The target was a DUF4288 domain-containing protein from an unclassified Caudoviricetes virus, possibly a single domain of it. Its site spanned helices and loops in which exposed hydrophobic side chains lay among many acidic ones.

Target sequence: MGWSIALIQNTVVVPEEERMAVAKKLIKVTDKFWDVDETISGVDAMNVVFYGGKLEFDGDDMEHMDYVTGNDEACAALAAAGATGRLTFGSLEGDNRGTFWGVEFASGHYRRLRATTADINWNIGTSIPA

The starting binder, a 123-residue nanobody: QVQLVETGGGLVQAGGSLRLSCVASGGSYSPLMMGWFRQAPGKERDFVAGIILKRGTTYYQDSVKGRFTISRDNAKNTVYLQMNSLKPEDTAVYYCKARLRSLSSPHDYDDVWGRGTLVTVSS

Modelled complex:
């Protein structure tokens, strides 16, 4: 019935001087989640999208942020604003369980990330006798 | 499921104030966000104000910013809309909306609407 996805990593930050403008753009391109008028003030937009300079939508455990990873307009806006860091998710249930995806921002660009459980490299501990 | 009940509508003269209340009850989990919309006769329903319940971030349609204030009382599962400096163009049925996480899709939301409360602003 429902889906279970997990936020794996979020280290995305945006330079302070760029946050207000990019926040308004992010709300516009993701507006199906917030029901906001595109005339939202820059201060209100910034407070919805950022917390302590980190990309962290209010009220969103992972849903709004996951939509961003799949939205090229949103990712391009973040990259152009000088975003750095990673935003990644994983599927915990269903046909997609054991898959991971996300985006990395650096140097005015972004790139998509993909992985599966086949990419795990286990550190093997010592054998413990019975 | 969650049910929403609005109260506080009525007739008020231009320049006056009114406070709407929306009480959320039922359901097994809290909404992610709540907000107010309004519909004037012959027009589509328009966004007015919203509040995201985790951090309490508020946001407003530009035409009401500075005159309207959305707030919450989590202990009472209630969201308020304080409307000051009312104008005849604020006349509408005001609806409370709650947005919940969809049980069928992680990228969608389920919206619940109240029945509305009429606000009439006379000149």
């Amino acid at each position: 019935m429902g889906w279970s996805i997990a936020l794996i990593q979020n280290t995305v930050v945006v330079p302070e001087e760029e946050r207000m403008a990019v926040a308004k753009k992010l709300i516009k391109v993701t507006d199906k989640f917030w029901d906001v008028d595109e005339t939202i003030s820059g201060v209100d937009a910034m407070n919805v999208v950022f917390y302590g300079g980190k990309l962290e939508f209010d009220g969103d455990d992972m849903e709004h942020m996951d939509y961003v990873t799949g939205n090229d307009e949103a990712c391009a806006a973040l990259a152009a604003a000088g975003a750095t860091g990673r935003l990644t998710f994983g599927s915990l249930e269903g046909d997609n369980r054991g898959t991971f995806w996300g985006v990395e921002f650096a140097s005015g660009h972004y790139r998509r990330l993909r992985a599966t459980t086949a990419d795990i490299n286990w550190n093997i501990g010592t054998s413990i006798p019975a | 499921q969650v049910q929403l009940v609005e109260t506080g509508g009525g007739l008020v003269q231009a320049g006056g104030s009114l406070r709407l209340s929306c009480v959320a009850s039922g359901g097994s989990y809290s909404p992610l966000m709540m907000g107010w919309f309004r519909q004037a006769p012959g027009k589509e329903r328009d966004f007015v104000a919203g509040i995201i319940l985790k951090r309490g971030t508020t946001y407003y349609q530009d035409s009401v910013k500075g005159r309207f204030t959305i707030s919450r009382d989590n202990a009472k599962n209630t969201v308020y809309l304080q409307m000051n400096s009312l104008k005849p163009e604020d006349t509408a049925v005001y609806y409370c909306k709650a947005r919940l996480r969809s049980l069928s899709s992680p990228h969608d939301y389920d919206d619940v609407w109240g029945r509305g409360t009429l606000v009439t602003v006379s000149s």

Numbering runs sequentially along each chain rather than by an antibody scheme. Every structure and binding verdict here came from computation, not experiment.

At the start, the binder's CDR2 loop lay across target Val48 and Asp58, CDR1 touched Trp34, and CDR3 reached Phe33, Asp35 and Glu63. Each variant was made from the best design so far, called the baseline, and compared with it.

The Gly56→Arg/Leu103→Phe variant's predicted binding fell below the baseline's. Binder Gly56, in CDR2, had grazed target Asp58, while Leu103, in CDR3, had no stable partner. The variant could not be placed reliably, so its contacts offered no explanation.

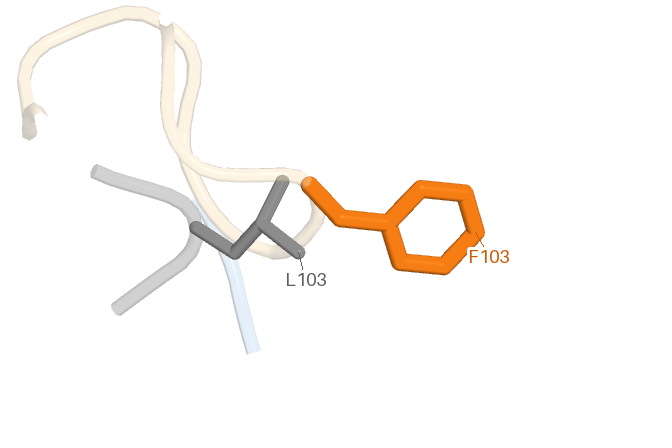
Leu103→Phe overlaid on the baseline pose, with the old side chain gray and the new one orange; target residues, blue in these close-ups, are too distant to appear. Here and below, any dashes link polar atoms that lie close in one sampled model; some don't hold up in repeat predictions, and the text doesn't count them.

With Arg55→Ile/Tyr59→Leu, predicted affinity dropped sharply. In CDR2, Arg55 had hydrogen-bonded to the target backbone at Asn47 and Glu56, and Tyr59 had rested on target Val36, Ile40 and Asp44. No dependable pose emerged. Isoleucine's side chain cannot donate hydrogen bonds, which may have mattered.

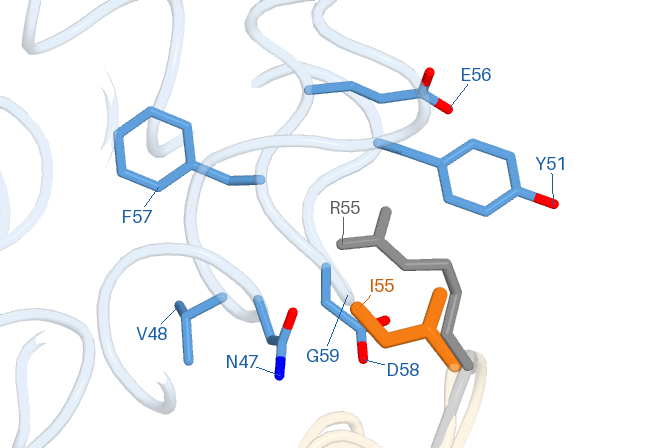
Arg55→Ile overlaid on the baseline pose, near target Asn47, Tyr51, Glu56 and Asp58.

The Ile52→Asn/Thr57→Lys/His107→Tyr variant was expected to bind far worse. CDR2's Ile52 had covered target Trp34 and Val48, Thr57 had hydrogen-bonded to target Asp58, and CDR3's His107 had been peripheral. The pose became uncertain, perhaps because a polar group and a long, charged one suited this partly hydrophobic patch poorly.

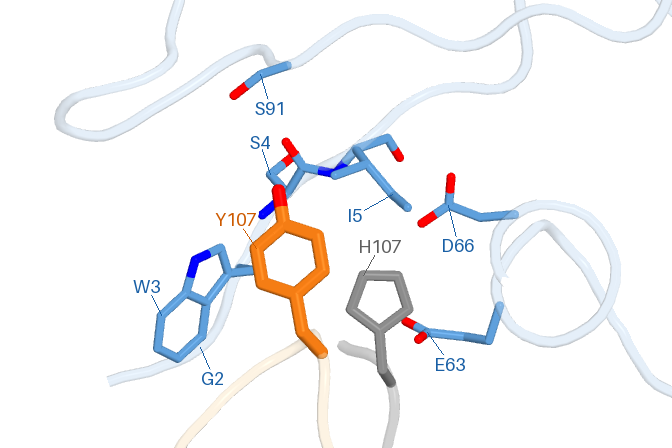
His107→Tyr overlaid on the baseline pose, near target Trp3, Glu63 and Asp66.

Against the baseline, Thr57→Arg/Tyr59→Trp ranked lower for predicted binding. Both edits enlarged CDR2 side chains already in contact, Thr57 with target Asn47 and Val48, and Tyr59 with target Val36 and Ile40. Crowding was plausible, but there was no trustworthy pose to confirm it.

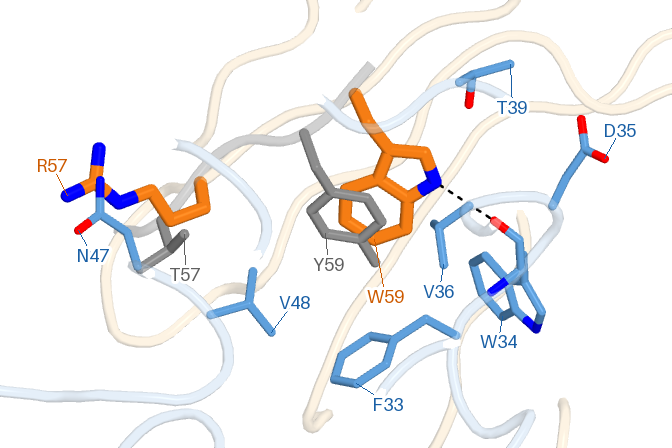
Thr57→Arg/Tyr59→Trp with target Trp34, Val36, Asn47 and Val48.

The Lys54→Leu/Arg99→Ile variant underperformed the baseline in modelled binding. Lys54 in CDR2 had formed a salt bridge with target Asp61, as had Arg99 in CDR3 with target Asp35. Its placement was unresolved, though removing positive charges from an acidic interface was a likely cost.

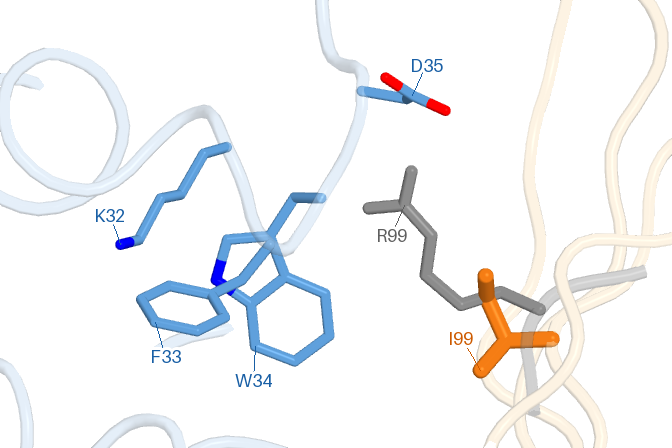
Arg99→Ile overlaid on the baseline pose, near target Phe33, Trp34 and Asp35.

For Ile52→Ala/Tyr59→Leu, predicted affinity improved, and both edits entered the baseline. Ala52 gave up target Trp34 and Val48 but still touched Asp58, while Leu59 lay against target Ile40 and Val48. The backbones of binder Lys54 and Gly56 gained hydrogen bonds to target Asp58, suggesting that smaller side chains let CDR2 settle closer. Leucine's acceptability here also cast suspicion on Arg55→Ile in the earlier pairing.

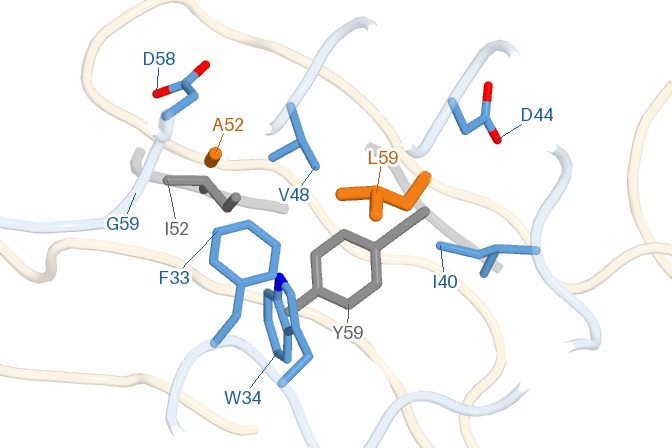
Ile52→Ala/Tyr59→Leu with target Trp34, Ile40, Val48 and Asp58.

The Leu53→Val/Thr57→Ile/Leu103→Gly variant was predicted to bind worse. The binder's two leucines had only brushed the target. Ile57 kept threonine's packing and backbone hydrogen bond but lost the side-chain bond to target Asp58, making the missing hydroxyl a reasonable suspect. Framework bonds to target Ser41 and Asp44 also disappeared.

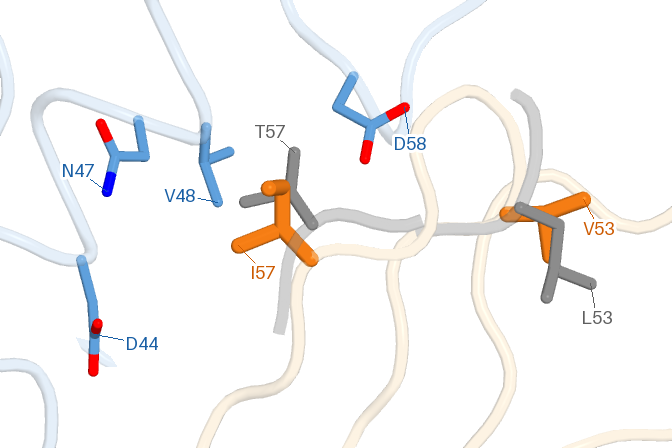
Leu53→Val/Thr57→Ile with target Asp44, Asn47, Val48 and Asp58.

Ser30→Arg/Ala52→Tyr ranked higher for computed binding and became the baseline. CDR1 position 30 had no stable contact before or after. Where alanine had touched only target Asp58, Tyr52 also covered Trp34 and Val48 and hydrogen-bonded to Asp31 and Trp34, as the pose shifted. Tyrosine probably drove the gain, its ring suiting the hydrophobic patch and its hydroxyl the polar edge.

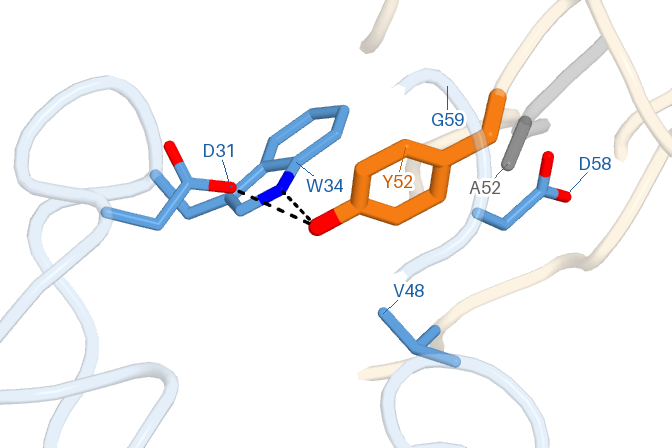
Ala52→Tyr with target Asp31, Trp34, Val48 and Asp58.

The Pro31→Thr/Met33→Lys/His107→Ser variant outperformed the baseline in predicted binding, and all three edits were carried forward. In CDR1, Lys33 kept methionine's packing against target Phe33 and Trp34 and added a salt bridge to Asp31, as a hydrocarbon stem with a charged tip can. Binder Thr31 made no steady contact, Ser107 lost histidine's bond to target Glu63, and Arg30 now paired with target Asp60. Lysine offered the simplest explanation, but was not tested alone.

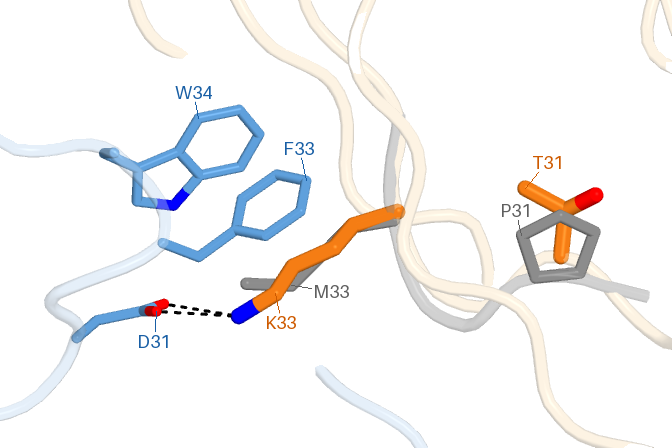
Pro31→Thr/Met33→Lys with target Asp31, Phe33 and Trp34.

With Gly35→Asp/Ile51→Met/Arg55→Pro, predicted affinity was greatly diminished. Binder Gly35 and Ile51 had only skimmed target Trp34, whereas Arg55 had bonded to the target backbone at Asn47, Val48 and Glu56. No credible pose was found. Proline lacks both arginine's hydrogen-bonding tip and a backbone NH, and the new aspartate may have been unwelcome near an acidic surface.

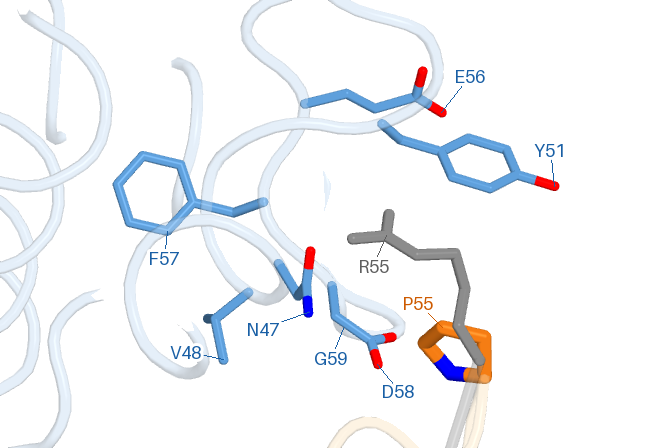
Arg55→Pro overlaid on the baseline pose, near target Asn47, Val48, Glu56 and Asp58.

The Arg30→Met/Gly56→Arg variant was expected to bind about equally well, and the baseline stood. Met30 lost the salt bridge to target Asp60, but binder Arg101 formed one instead, possibly compensating. Arg56 kept glycine's backbone bond to target Asp58 and added nothing. Arginine was thus tolerated here, at least on this baseline.

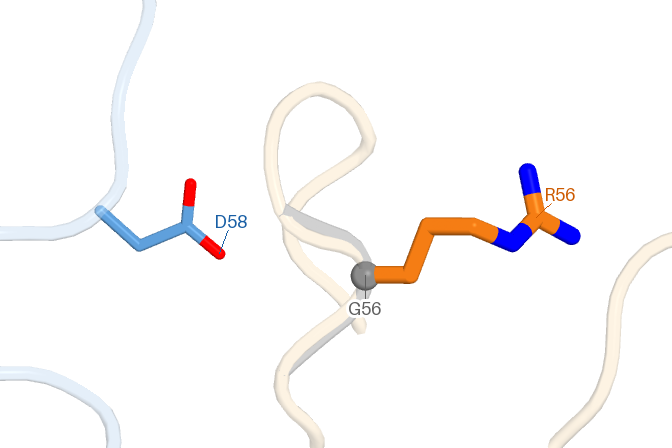
Gly56→Arg beside target Asp58.

Lys33→Ala/Gly50→Phe ranked far below the baseline for predicted binding. Ala33 lost the salt bridge to target Asp31 and the packing on Phe33 and Trp34. In CDR2, Gly50 had grazed target Trp34, while Phe50 met Asp35 instead. Framework Phe37 and Phe47 also lost target Trp34, suggesting that the fit around that ring had been disrupted.

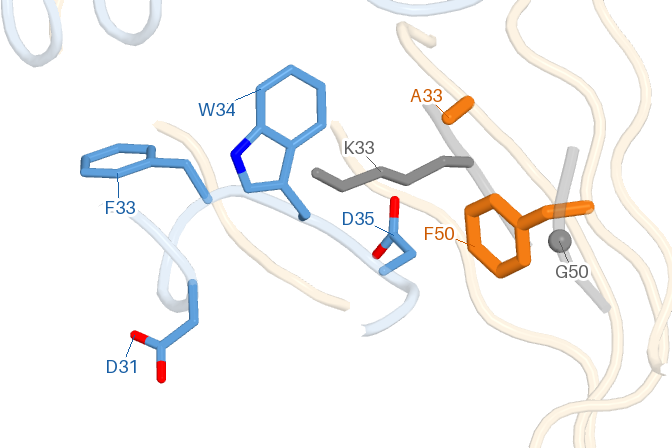
Lys33→Ala/Gly50→Phe with target Asp31, Phe33, Trp34 and Asp35.

The Tyr52→Phe/Ser107→Ile variant's modelled binding fell far short of the baseline's. Phe52 kept the ring's packing but lost the hydrogen bonds to target Asp31 and Trp34, while Ile107 picked up target Tyr67. The pose shifted, and binder Lys33 lost its salt bridge to target Asp31. The tyrosine hydroxyl probably helped hold this arrangement, although Ile107 could have contributed to the shift.

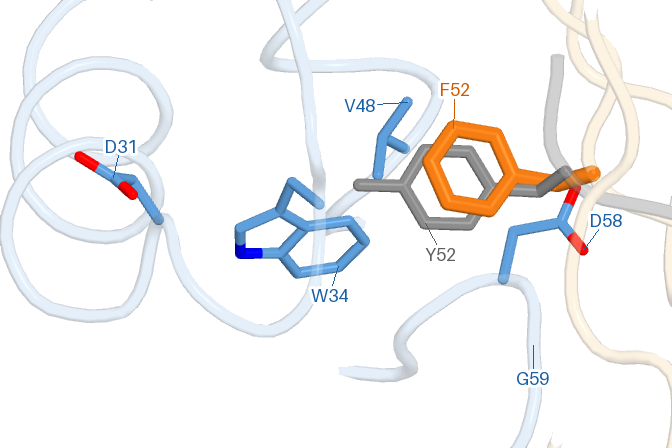
Tyr52→Phe with target Asp31, Trp34, Val48 and Asp58.

For Leu32→Tyr/Arg55→Tyr/Leu59→Phe, predicted affinity declined steeply. CDR1's Leu32 had touched target Asp60, and Leu59 had nestled among target Ile27, Trp34, Asp44, Ala45 and Val48. The pose was unreliable, but rigid rings might have crowded these places, and tyrosine was unlikely to reproduce Arg55's bonds to the target backbone.

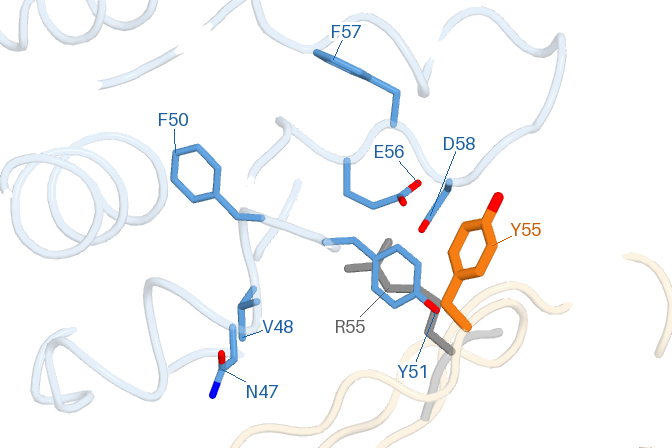
Arg55→Tyr with target Asn47, Val48, Tyr51, Glu56 and Asp58.

The Thr57→Ser/Arg99→Glu variant was computed to bind worse. Ser57 kept the hydrogen bonds to target Asp58 and traded packing on Asn47 for a bond to its backbone. Glu99 touched target Phe33, as arginine had, while binder Arg30 and Leu32 lost target Asp60. With so little changed locally, charge reversal near an acidic target seemed the likelier cause.

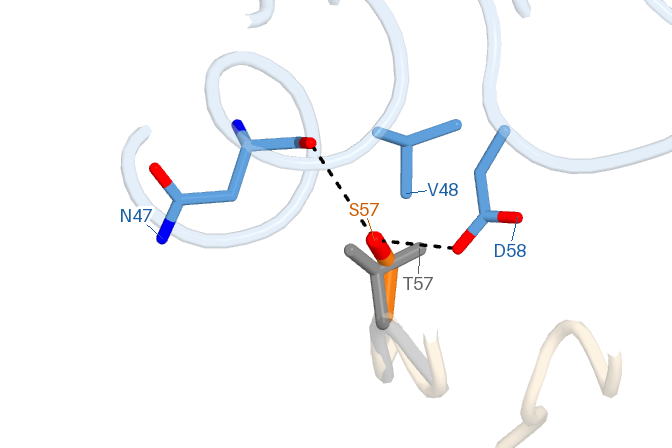
Thr57→Ser with target Asn47, Val48 and Asp58.

Compared with the baseline, Arg30→Met/Leu59→Gly ranked much lower for predicted binding. Met30 again lost target Asp60, and Gly59 vacated leucine's largely hydrophobic pocket, only brushing target Gly42 and Val43. Framework Phe47 also lost target Val36 and Ile40. Since Met30 had been tolerated earlier, the emptied pocket was probably responsible.

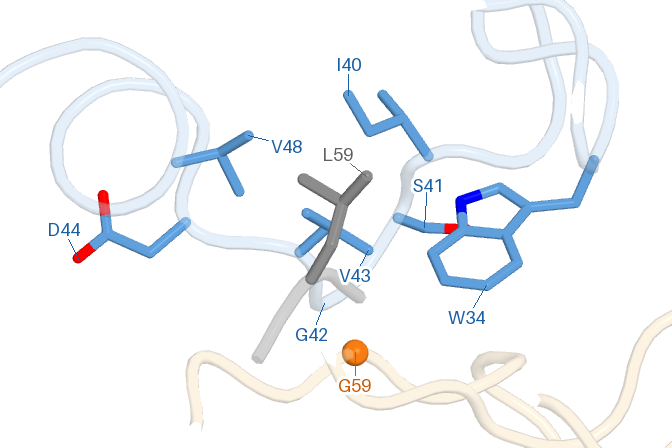
Leu59→Gly with target Trp34, Ile40, Asp44 and Val48.

The Gly50→Ile/Tyr52→Met/Arg55→Ile variant greatly underperformed the baseline in predicted binding. It added bulk where Gly50 had skimmed target Trp34, and removed the groups through which Tyr52 bonded to target Asp31 and Arg55 to the target backbone. Without a convincing pose, these possible causes could not be separated.

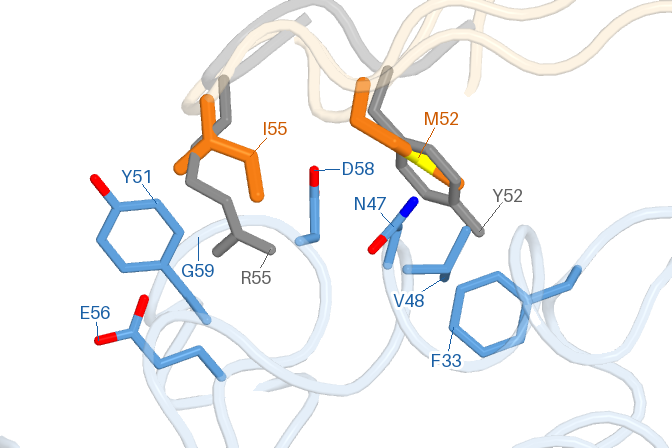
Tyr52→Met/Arg55→Ile with target Asn47, Val48, Glu56 and Asp58.

With Tyr52→Trp/Thr58→Arg, predicted affinity fell markedly, and the binder's position became uncertain. Tryptophan is larger than tyrosine and lacks the hydroxyl that had reached target Asp31. CDR2's Thr58 had lightly touched target Asp44 and Val48, so either replacement might have strained the fit.

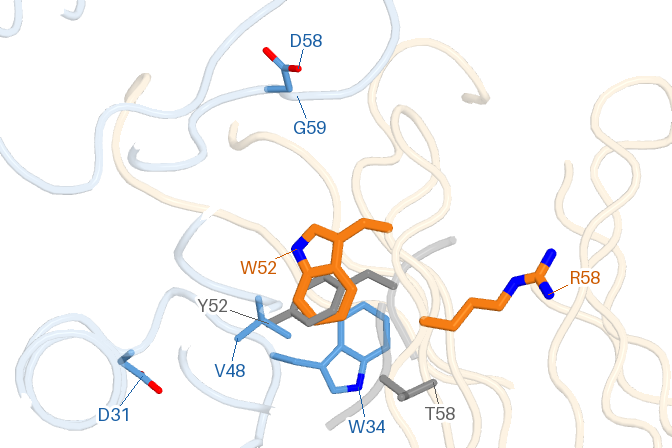
Tyr52→Trp/Thr58→Arg with target Asp31, Trp34, Val48 and Asp58.

The best design carried Ser30→Arg/Pro31→Thr/Met33→Lys/Ile52→Tyr/Tyr59→Leu/His107→Ser. It was predicted to bind far better than the starting nanobody, with a confidently modelled interface.

Its sequence: QVQLVETGGGLVQAGGSLRLSCVASGGSYRTLKMGWFRQAPGKERDFVAGIYLKRGTTLYQDSVKGRFTISRDNAKNTVYLQMNSLKPEDTAVYYCKARLRSLSSPSDYDDVWGRGTLVTVSS

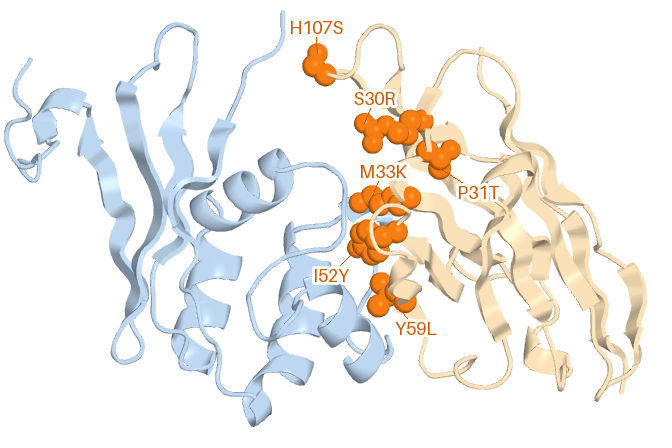
The whole final complex, with the target pale blue, the binder pale orange and the side chains that differ from the start as orange spheres.

For this target, the predictions favored an interface led by CDR2 and built around target Trp34, Val48 and Asp58, although no edit was tested alone. At binder position 52 they favored tyrosine, with a ring to cover Trp34 and a hydroxyl to reach target Asp31, and at 33, lysine, serving those same residues. Position 55 suited arginine, bonding to the target backbone, 57 a small hydroxyl-bearing residue beside target Asp58, and 59 a medium aliphatic side chain such as leucine. Framework Phe37 and Phe47 completed the packing around target Trp34, while binder positions 30 and 56 appeared more forgiving.

The predictions argued against replacing binder Arg55, removing the Tyr52 hydroxyl, adding bulk at 50 or 57, and either emptying or overfilling the pocket at 59. They also favored keeping the binder's positive charge overall and avoiding new acidic side chains opposite this acidic surface.